Researcher: The nanobody covers a mostly helical face of a Lactobacillus bacteriocin immunity protein, where aromatic side chains lie among charged and polar ones.

The target sequence is METSSSEKLRQDIFNYLLRNENRDFEKDYQAIINTILIAVNAEDLYSMTNREVHYARLVFNKIMETRALVDGGKDE

The starting nanobody is QVQLVESGGGLVQAGDSLRLSCAASGRYDSIFAMGWFRQAPGKERERVASIIVENDNTDYADSVKGRFTISRDNAKRTLYLQMNTLKPEDTAVYYCAAVDRDGNFYWGQGTQVTVSS

Modelled complex:
């Protein structure tokens, strides 16, 4: 059964890409999901415990932070 | 697996309204979000509007805010896009999309909308 924190994380990733994506939304969404799953050694988002979701969110935050740094550096 | 079929496209004049429908079948209960995307010739596919199934939270591209409205009828498993005050710039193939909890995307075949000036 999917936890409410897992559902919230899935929605946050989706909404992030809606606001920040100007390329292939589908490919980017799937890539971010897969990167998070690999990083936390999980099979899927919806089967994670609340503790596992906590670490998955830290990974997602780093992805967002890194993309913002890359975007800020594009003019270099 | 979810199948999506769009309808309601056509040729209209600038200023007209059009309503697109998207009928969903298959494993609808696994879908967490749906949306409308569009692609004009020679351009990248762009998001038009989206809706989160659980709470019906909507989001719109800036270019359509105030003119387009996404809605859905859960009983009929149908997604709608009401397009008002159409402009030639809205000319595109419009695609219905759904995303399941596994992250898989499902796309319809597309329906052409042509707005003549």

Modeller: Every structure and outcome here is a computed prediction, with no assay behind it. Numbering runs sequentially along each chain, not by an antibody scheme. Each mutant is compared with the parent sequence, the best design up to that point.

Researcher: Take Ile52→Gln/Arg101→Tyr/Asn104→Arg. In CDR2, Ile52 rests on target Gln11 and Phe14. In CDR3, Arg101 forms a salt bridge with target Glu2, lies against Arg10 and makes a backbone hydrogen bond to it, while Asn104 grazes target Gln30.

Modeller: The mutant is computed to be unfavorable. It has no reliable bound arrangement, so contacts cannot show which change is responsible.

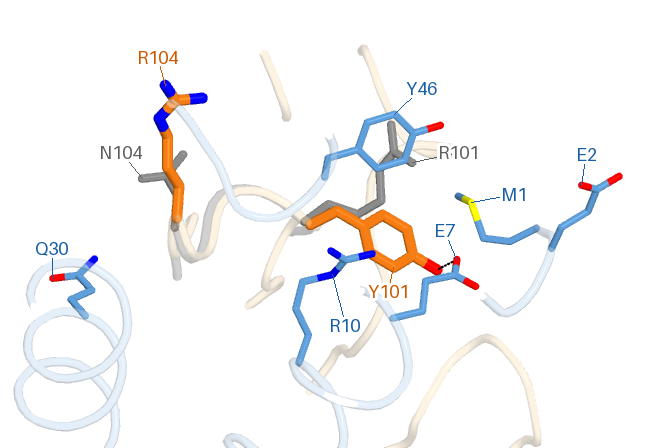
Arg101→Tyr and Asn104→Arg, with old side chains gray, new ones orange, and target residues including Glu2, Arg10 and Gln30 blue. In every panel, a dashed line is a polar contact in that particular model; the text counts only contacts that most of the models share.

Researcher: What about Ile52→Gln/Asn104→Arg alone?

Modeller: Predicted binding is about the same, so the parent sequence stays. Gln52 keeps target Gln11 and trades Phe14 for a hydrogen bond to Asn15. Arg104 only grazes target Gln30, and binder Arg101 loses its backbone hydrogen bond. The comparison points to Arg101→Tyr as the cost in the previous combination.

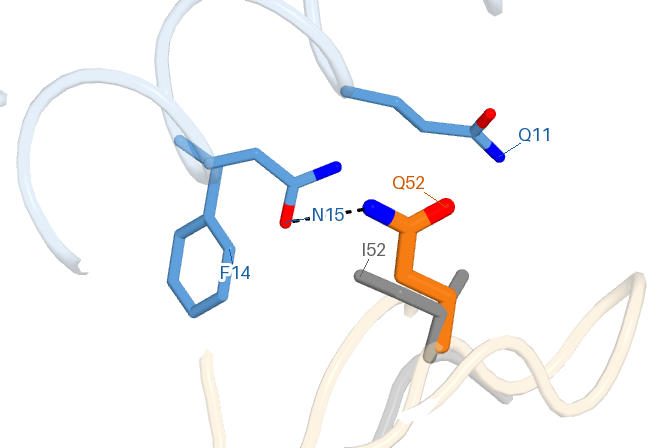
Ile52→Gln beside target Gln11, Phe14 and Asn15.

Researcher: And Phe32→Ser/Ser50→Trp/Asn55→Glu? Phe32 in CDR1 sits against target Arg10, Phe14 and Tyr29. In CDR2, Ser50 meets target Phe14 and Leu18, and Asn55 brushes target Gln11.

Modeller: These changes are predicted to diminish binding, and no dependable pose emerges. Removing one ring may leave a hollow, and adding a larger one may crowd target Phe14, but the effects cannot be separated.

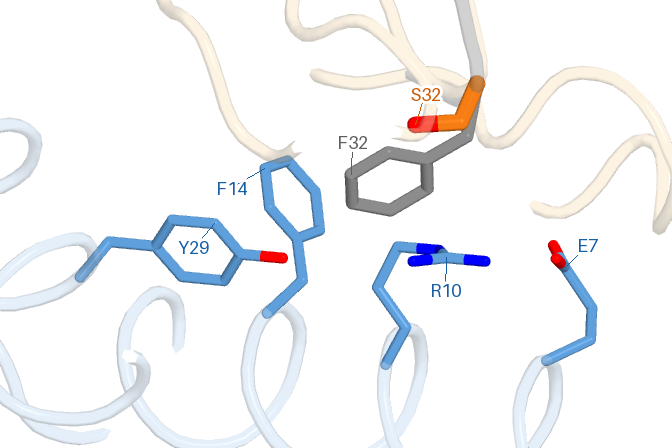
Phe32→Ser laid onto the earlier design's pose, near target Arg10, Phe14 and Tyr29.

Researcher: Suppose Ser50→Trp/Arg101→Glu, replacing that same serine and the arginine paired with target Glu2.

Modeller: That is computed to be unfavorable too, with the nanobody's placement uncertain. Glutamate may repel target Glu2, and tryptophan may again be too bulky.

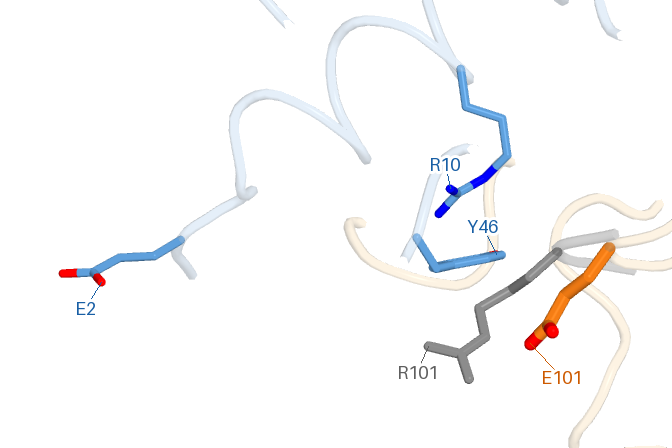
Arg101→Glu near target Glu2, Arg10 and Tyr46.

Researcher: How does Ala33→Met/Arg101→Asp/Phe105→Tyr fare? Besides that arginine, it replaces CDR1's Ala33, on target Phe14, and CDR3's Phe105, on target Phe25, Glu26 and Tyr29.

Modeller: It is predicted to diminish binding and yields no trustworthy complex. Crowding at 33, charge repulsion at 101 or a buried hydroxyl at 105 could each contribute. The starting design remains the parent sequence.

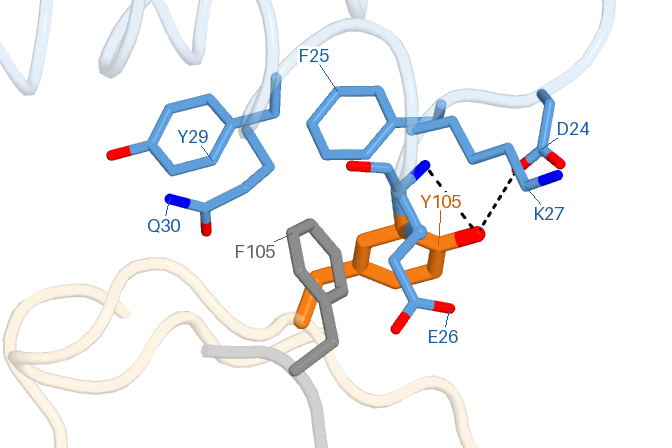
Phe105→Tyr near target Phe25, Glu26 and Tyr29.

Researcher: Consider Val99→Leu/Arg101→Tyr/Gly103→Asp, all in CDR3. Val99 scarcely reaches target Phe14 and Tyr29, Arg101 holds target Glu2 and Arg10, and Gly103 makes a backbone hydrogen bond to target Gln30.

Modeller: This mutant is computed to be strongly favorable and becomes the parent sequence. Leu99 now presses on both target rings. Tyr101 gives up the salt bridge but lies against target Glu7 and Arg10, keeping its backbone bond. Asp103 retains the bond to target Gln30, forms a salt bridge with Arg10, hydrogen-bonds to Tyr29 and nestles against Tyr29 and Ile33.

Leucine probably fills a gap, while aspartate supplies a charge partner. That may offset the cost Tyr101 carries in the earlier combination, though no single change can take the credit.

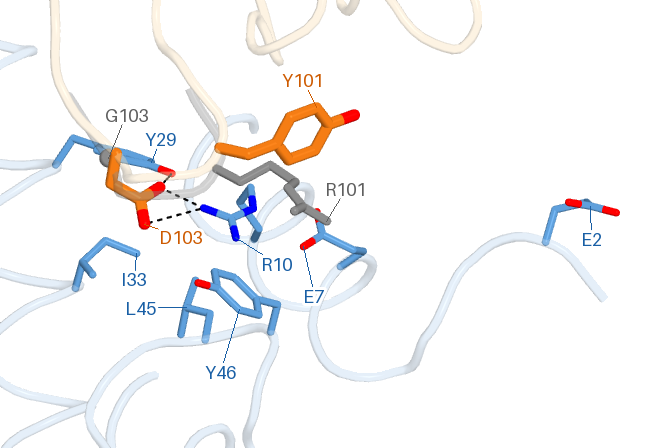
Arg101→Tyr and Gly103→Asp among target Glu7, Arg10, Tyr29 and Ile33.

Researcher: What of Leu99→Val/Tyr101→Asn/Phe105→Tyr? Leu99 and Tyr101 have the contacts just described, and Phe105 now spans target Phe25, Glu26, Tyr29 and Gln30.

Modeller: The trio is predicted to diminish binding sharply, leaving no credible pose. Shorter side chains at 99 and 101 plausibly give up packing, and Tyr105 appears in another losing mutant.

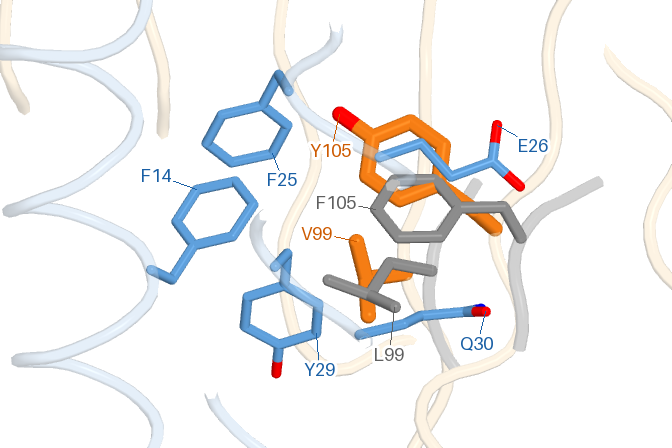
Phe105→Tyr and Leu99→Val near target Phe14, Phe25 and Tyr29.

Researcher: And Asp59→Arg/Leu99→Gly/Phe105→Trp? Asp59 in CDR2 leans on target Leu18, while the other two cover target Phe14, Phe25 and Tyr29.

Modeller: It is computed to be highly unfavorable, again without a settled pose. Glycine removes a hydrophobic side chain and tryptophan may not fit, while arginine's role is unclear.

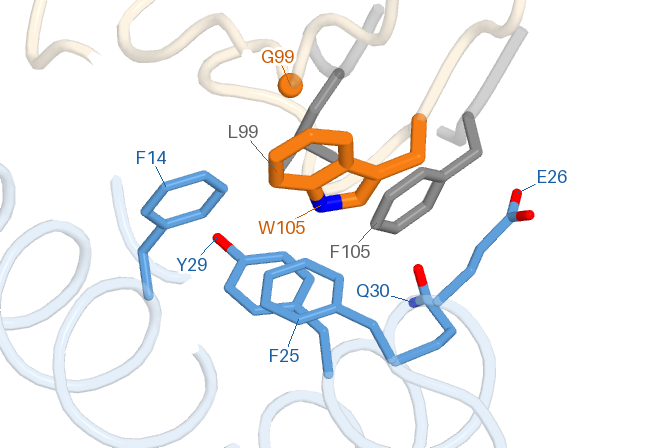
Phe105→Trp and Leu99→Gly near target Phe14, Phe25 and Tyr29.

Researcher: Take Glu54→Val/Asp100→Gln/Asp103→Phe. Glu54 in CDR2 hydrogen-bonds to target Thr3, Asp100 in CDR3 has no lasting partner, and Asp103 links target Arg10 and Tyr29.

Modeller: These changes are predicted to diminish binding greatly, and the bound geometry is unresolved. Phenylalanine cannot reproduce the salt bridge or side-chain hydrogen bond of Asp103, making that change the likeliest cause.

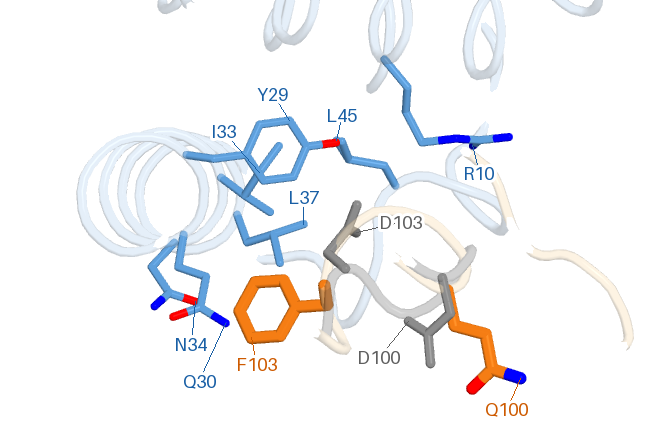
Asp103→Phe and Asp100→Gln with target Arg10, Tyr29, Gln30 and Ile33.

Researcher: What does Ile52→Gln/Asn104→Arg do in this parent sequence? Here Ile52 touches target Phe14, and Asn104 skims target Gln30.

Modeller: Now the pair is predicted to boost binding, and both changes carry forward. Gln52 stays on target Phe14 while hydrogen-bonding to Asn15, and Arg104 remains marginal. Gaining an amide partner without surrendering the ring may explain why a previously neutral pair helps here.

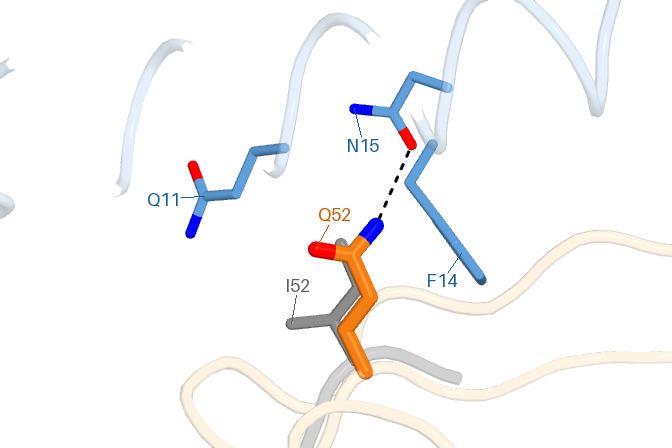
Ile52→Gln with target Gln11, Phe14 and Asn15.

Researcher: And Asp56→Gly, at a CDR2 position with no persistent target contact?

Modeller: The change is computed to be favorable and is kept. Glycine makes no steady contact either, so the interface offers no explanation. It might ease a turn in the loop.

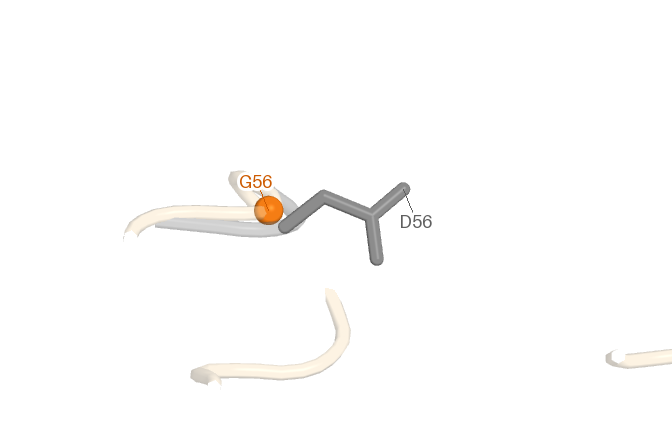
Asp56→Gly, with no target residue close enough to draw.

Researcher: How about Val53→Trp/Asn57→Phe in CDR2 together with Asp100→Leu? None of the old residues consistently touches the target.

Modeller: The computed effect is roughly neutral, so the parent sequence stands. The new hydrophobic side chains find no partners, presumably lying out of reach, and binder Phe105 loses contact with target Gln30.

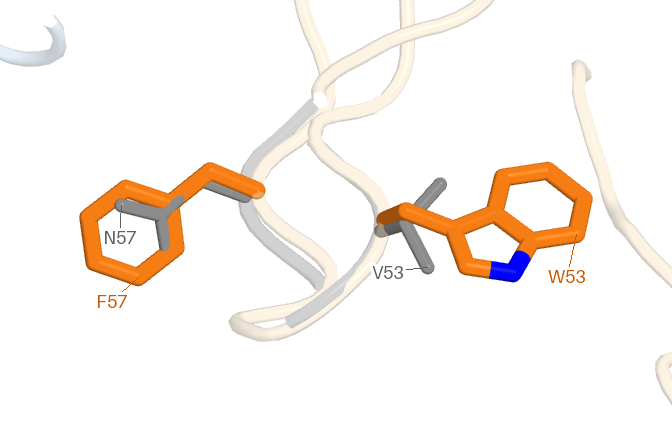
Asn57→Phe and Val53→Trp, with no target residue close enough to draw.

Researcher: Consider Tyr101→Met/Arg104→Phe. Tyr101 lies against target Glu7 and Arg10, and Arg104 brushes target Gln30.

Modeller: This pair is computed to be unfavorable. Met101 keeps the backbone bond to target Arg10 but loses the packing, while Phe104 hardly reaches target Gln30. Binder Glu54 regains its bond to target Thr3. A flat ring may suit position 101 better than a flexible chain.

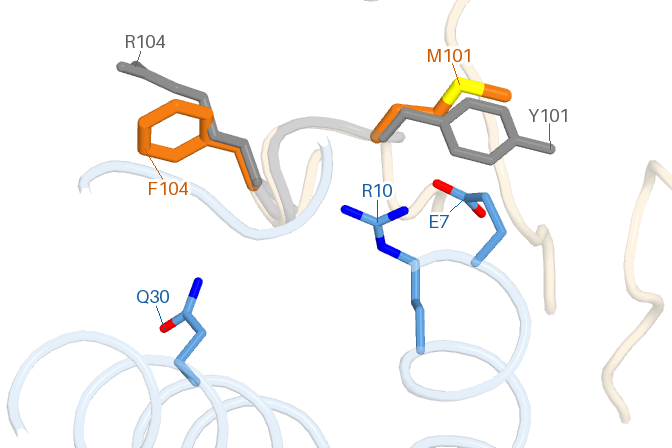
Tyr101→Met and Arg104→Phe near target Glu7, Arg10 and Gln30.

Researcher: What about Asp29→Ser/Glu54→Gly/Asp100→Leu? That is one position in each CDR, none now in regular contact with the target.

Modeller: Together they are predicted to boost binding, giving a new parent sequence. Contacts do not explain it: the replacements gain none, and binder Phe105 slips off target Gln30. Shedding negative charge might reduce repulsion from a mildly acidic target.

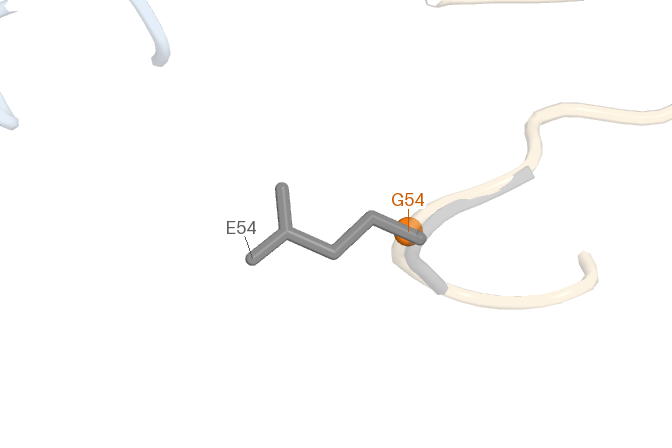
Glu54→Gly, with no target residue close enough to draw.

Researcher: And Phe32→Tyr/Phe105→Leu? Phe32 is tucked against target Glu7, Arg10, Gln11 and Phe14, and Phe105 against target Phe25, Glu26 and Tyr29.

Modeller: The mutant is computed to be very unfavorable, with no convincing placement. Position 32 may lack room for a hydroxyl, or leucine may cover the target's rings poorly.

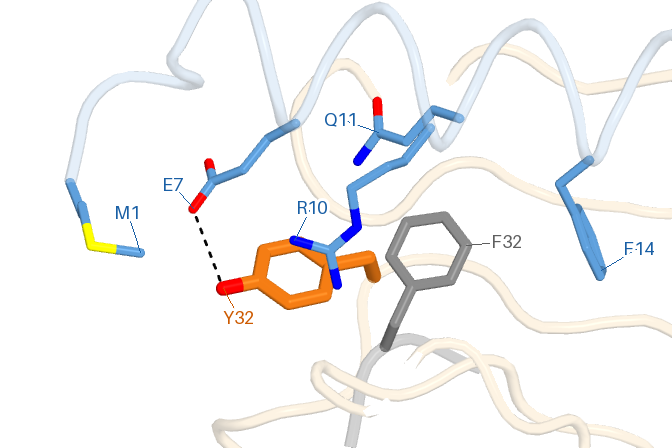
Phe32→Tyr among target Glu7, Arg10, Gln11 and Phe14.

Researcher: Suppose Leu99→Trp/Tyr101→Met. Leu99 rests on target Phe14 and Tyr29. Tyr101 now hydrogen-bonds to target Glu7 and lies against Arg10 and Tyr46.

Modeller: That is predicted to diminish binding severely. Trp99 additionally reaches target Phe25, but binder Phe105 loses that ring. Binder Asp103 loses target Tyr29, though it gains a hydrogen bond to the backbone of target Leu45. Met101 touches target Glu7 and keeps its backbone bond, without tyrosine's other interactions. Tryptophan seems to displace its neighbors, and methionine may add to the cost.

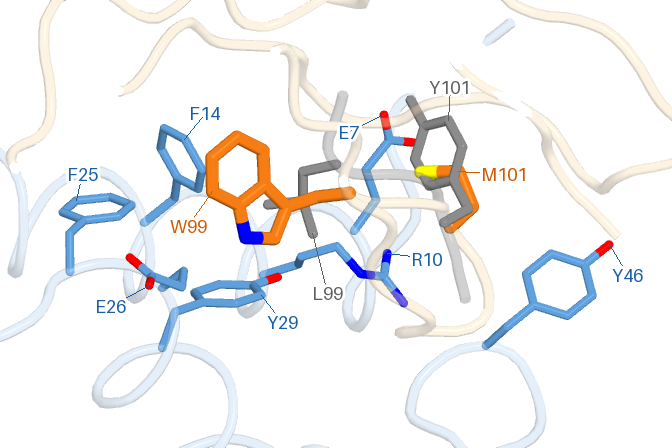
Tyr101→Met and Leu99→Trp among target Glu7, Arg10, Phe14, Phe25 and Tyr29.

Researcher: What does Leu99→Glu do alone, at that spot on target Phe14 and Tyr29?

Modeller: It is computed to be strongly unfavorable, and no reliable pose remains. This isolates position 99, where burying a carboxylate against aromatic rings is probably costly.

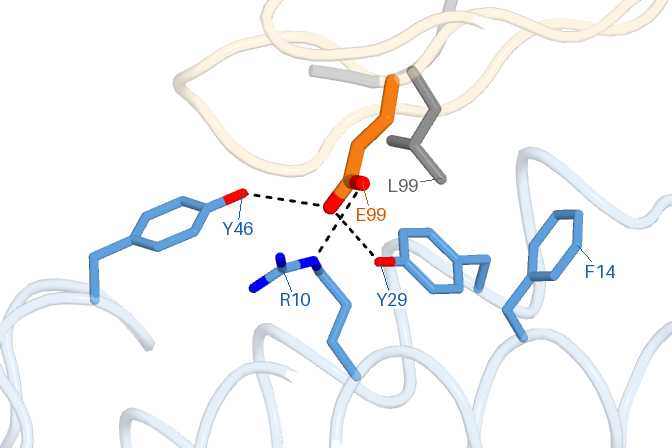
Leu99→Glu near target Arg10, Phe14, Tyr29 and Tyr46.

Researcher: Which design is best overall?

Modeller: The one carrying Asp29→Ser/Ile52→Gln/Glu54→Gly/Asp56→Gly/Val99→Leu/Asp100→Leu/Arg101→Tyr/Gly103→Asp/Asn104→Arg. It is computed to be far more favorable than the start, with a confidently modelled interface.

Its sequence is QVQLVESGGGLVQAGDSLRLSCAASGRYSSIFAMGWFRQAPGKERERVASIQVGNGNTDYADSVKGRFTISRDNAKRTLYLQMNTLKPEDTAVYYCAALLYDDRFYWGQGTQVTVSS

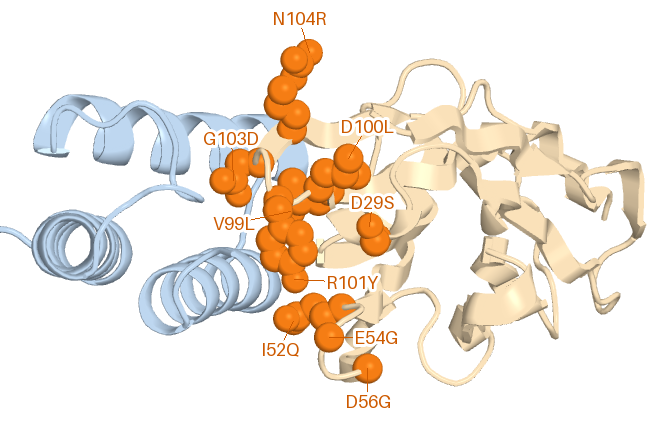
The whole final complex, with the target pale blue, the binder pale orange and side chains that differ from the start as orange spheres.

Researcher: So what does this target want from a binder?

Modeller: The predictions favor close-fitting hydrophobic cover over target Phe14, Phe25 and Tyr29, supplied by binder Phe32, Ala33, Leu99 and Phe105. Around it they favor matched polar partners: Asp103 for target Arg10 and Tyr29, Gln52 for target Asn15, and Tyr101 for target Glu7 and Arg10, the last when accompanied by Leu99 and Asp103. From the framework, Arg47 meets target Leu18 and Phe25, and Trp107 hydrogen-bonds to target Glu26. Several acidic loop residues without target partners are better replaced, for uncertain reasons.

The predictions most clearly disfavor glutamate at 99. From combined changes, they also argue against shrinking or greatly enlarging Leu99, replacing Phe32, Phe105 or Asp103, and placing tryptophan at 50 or methionine or an acid at 101.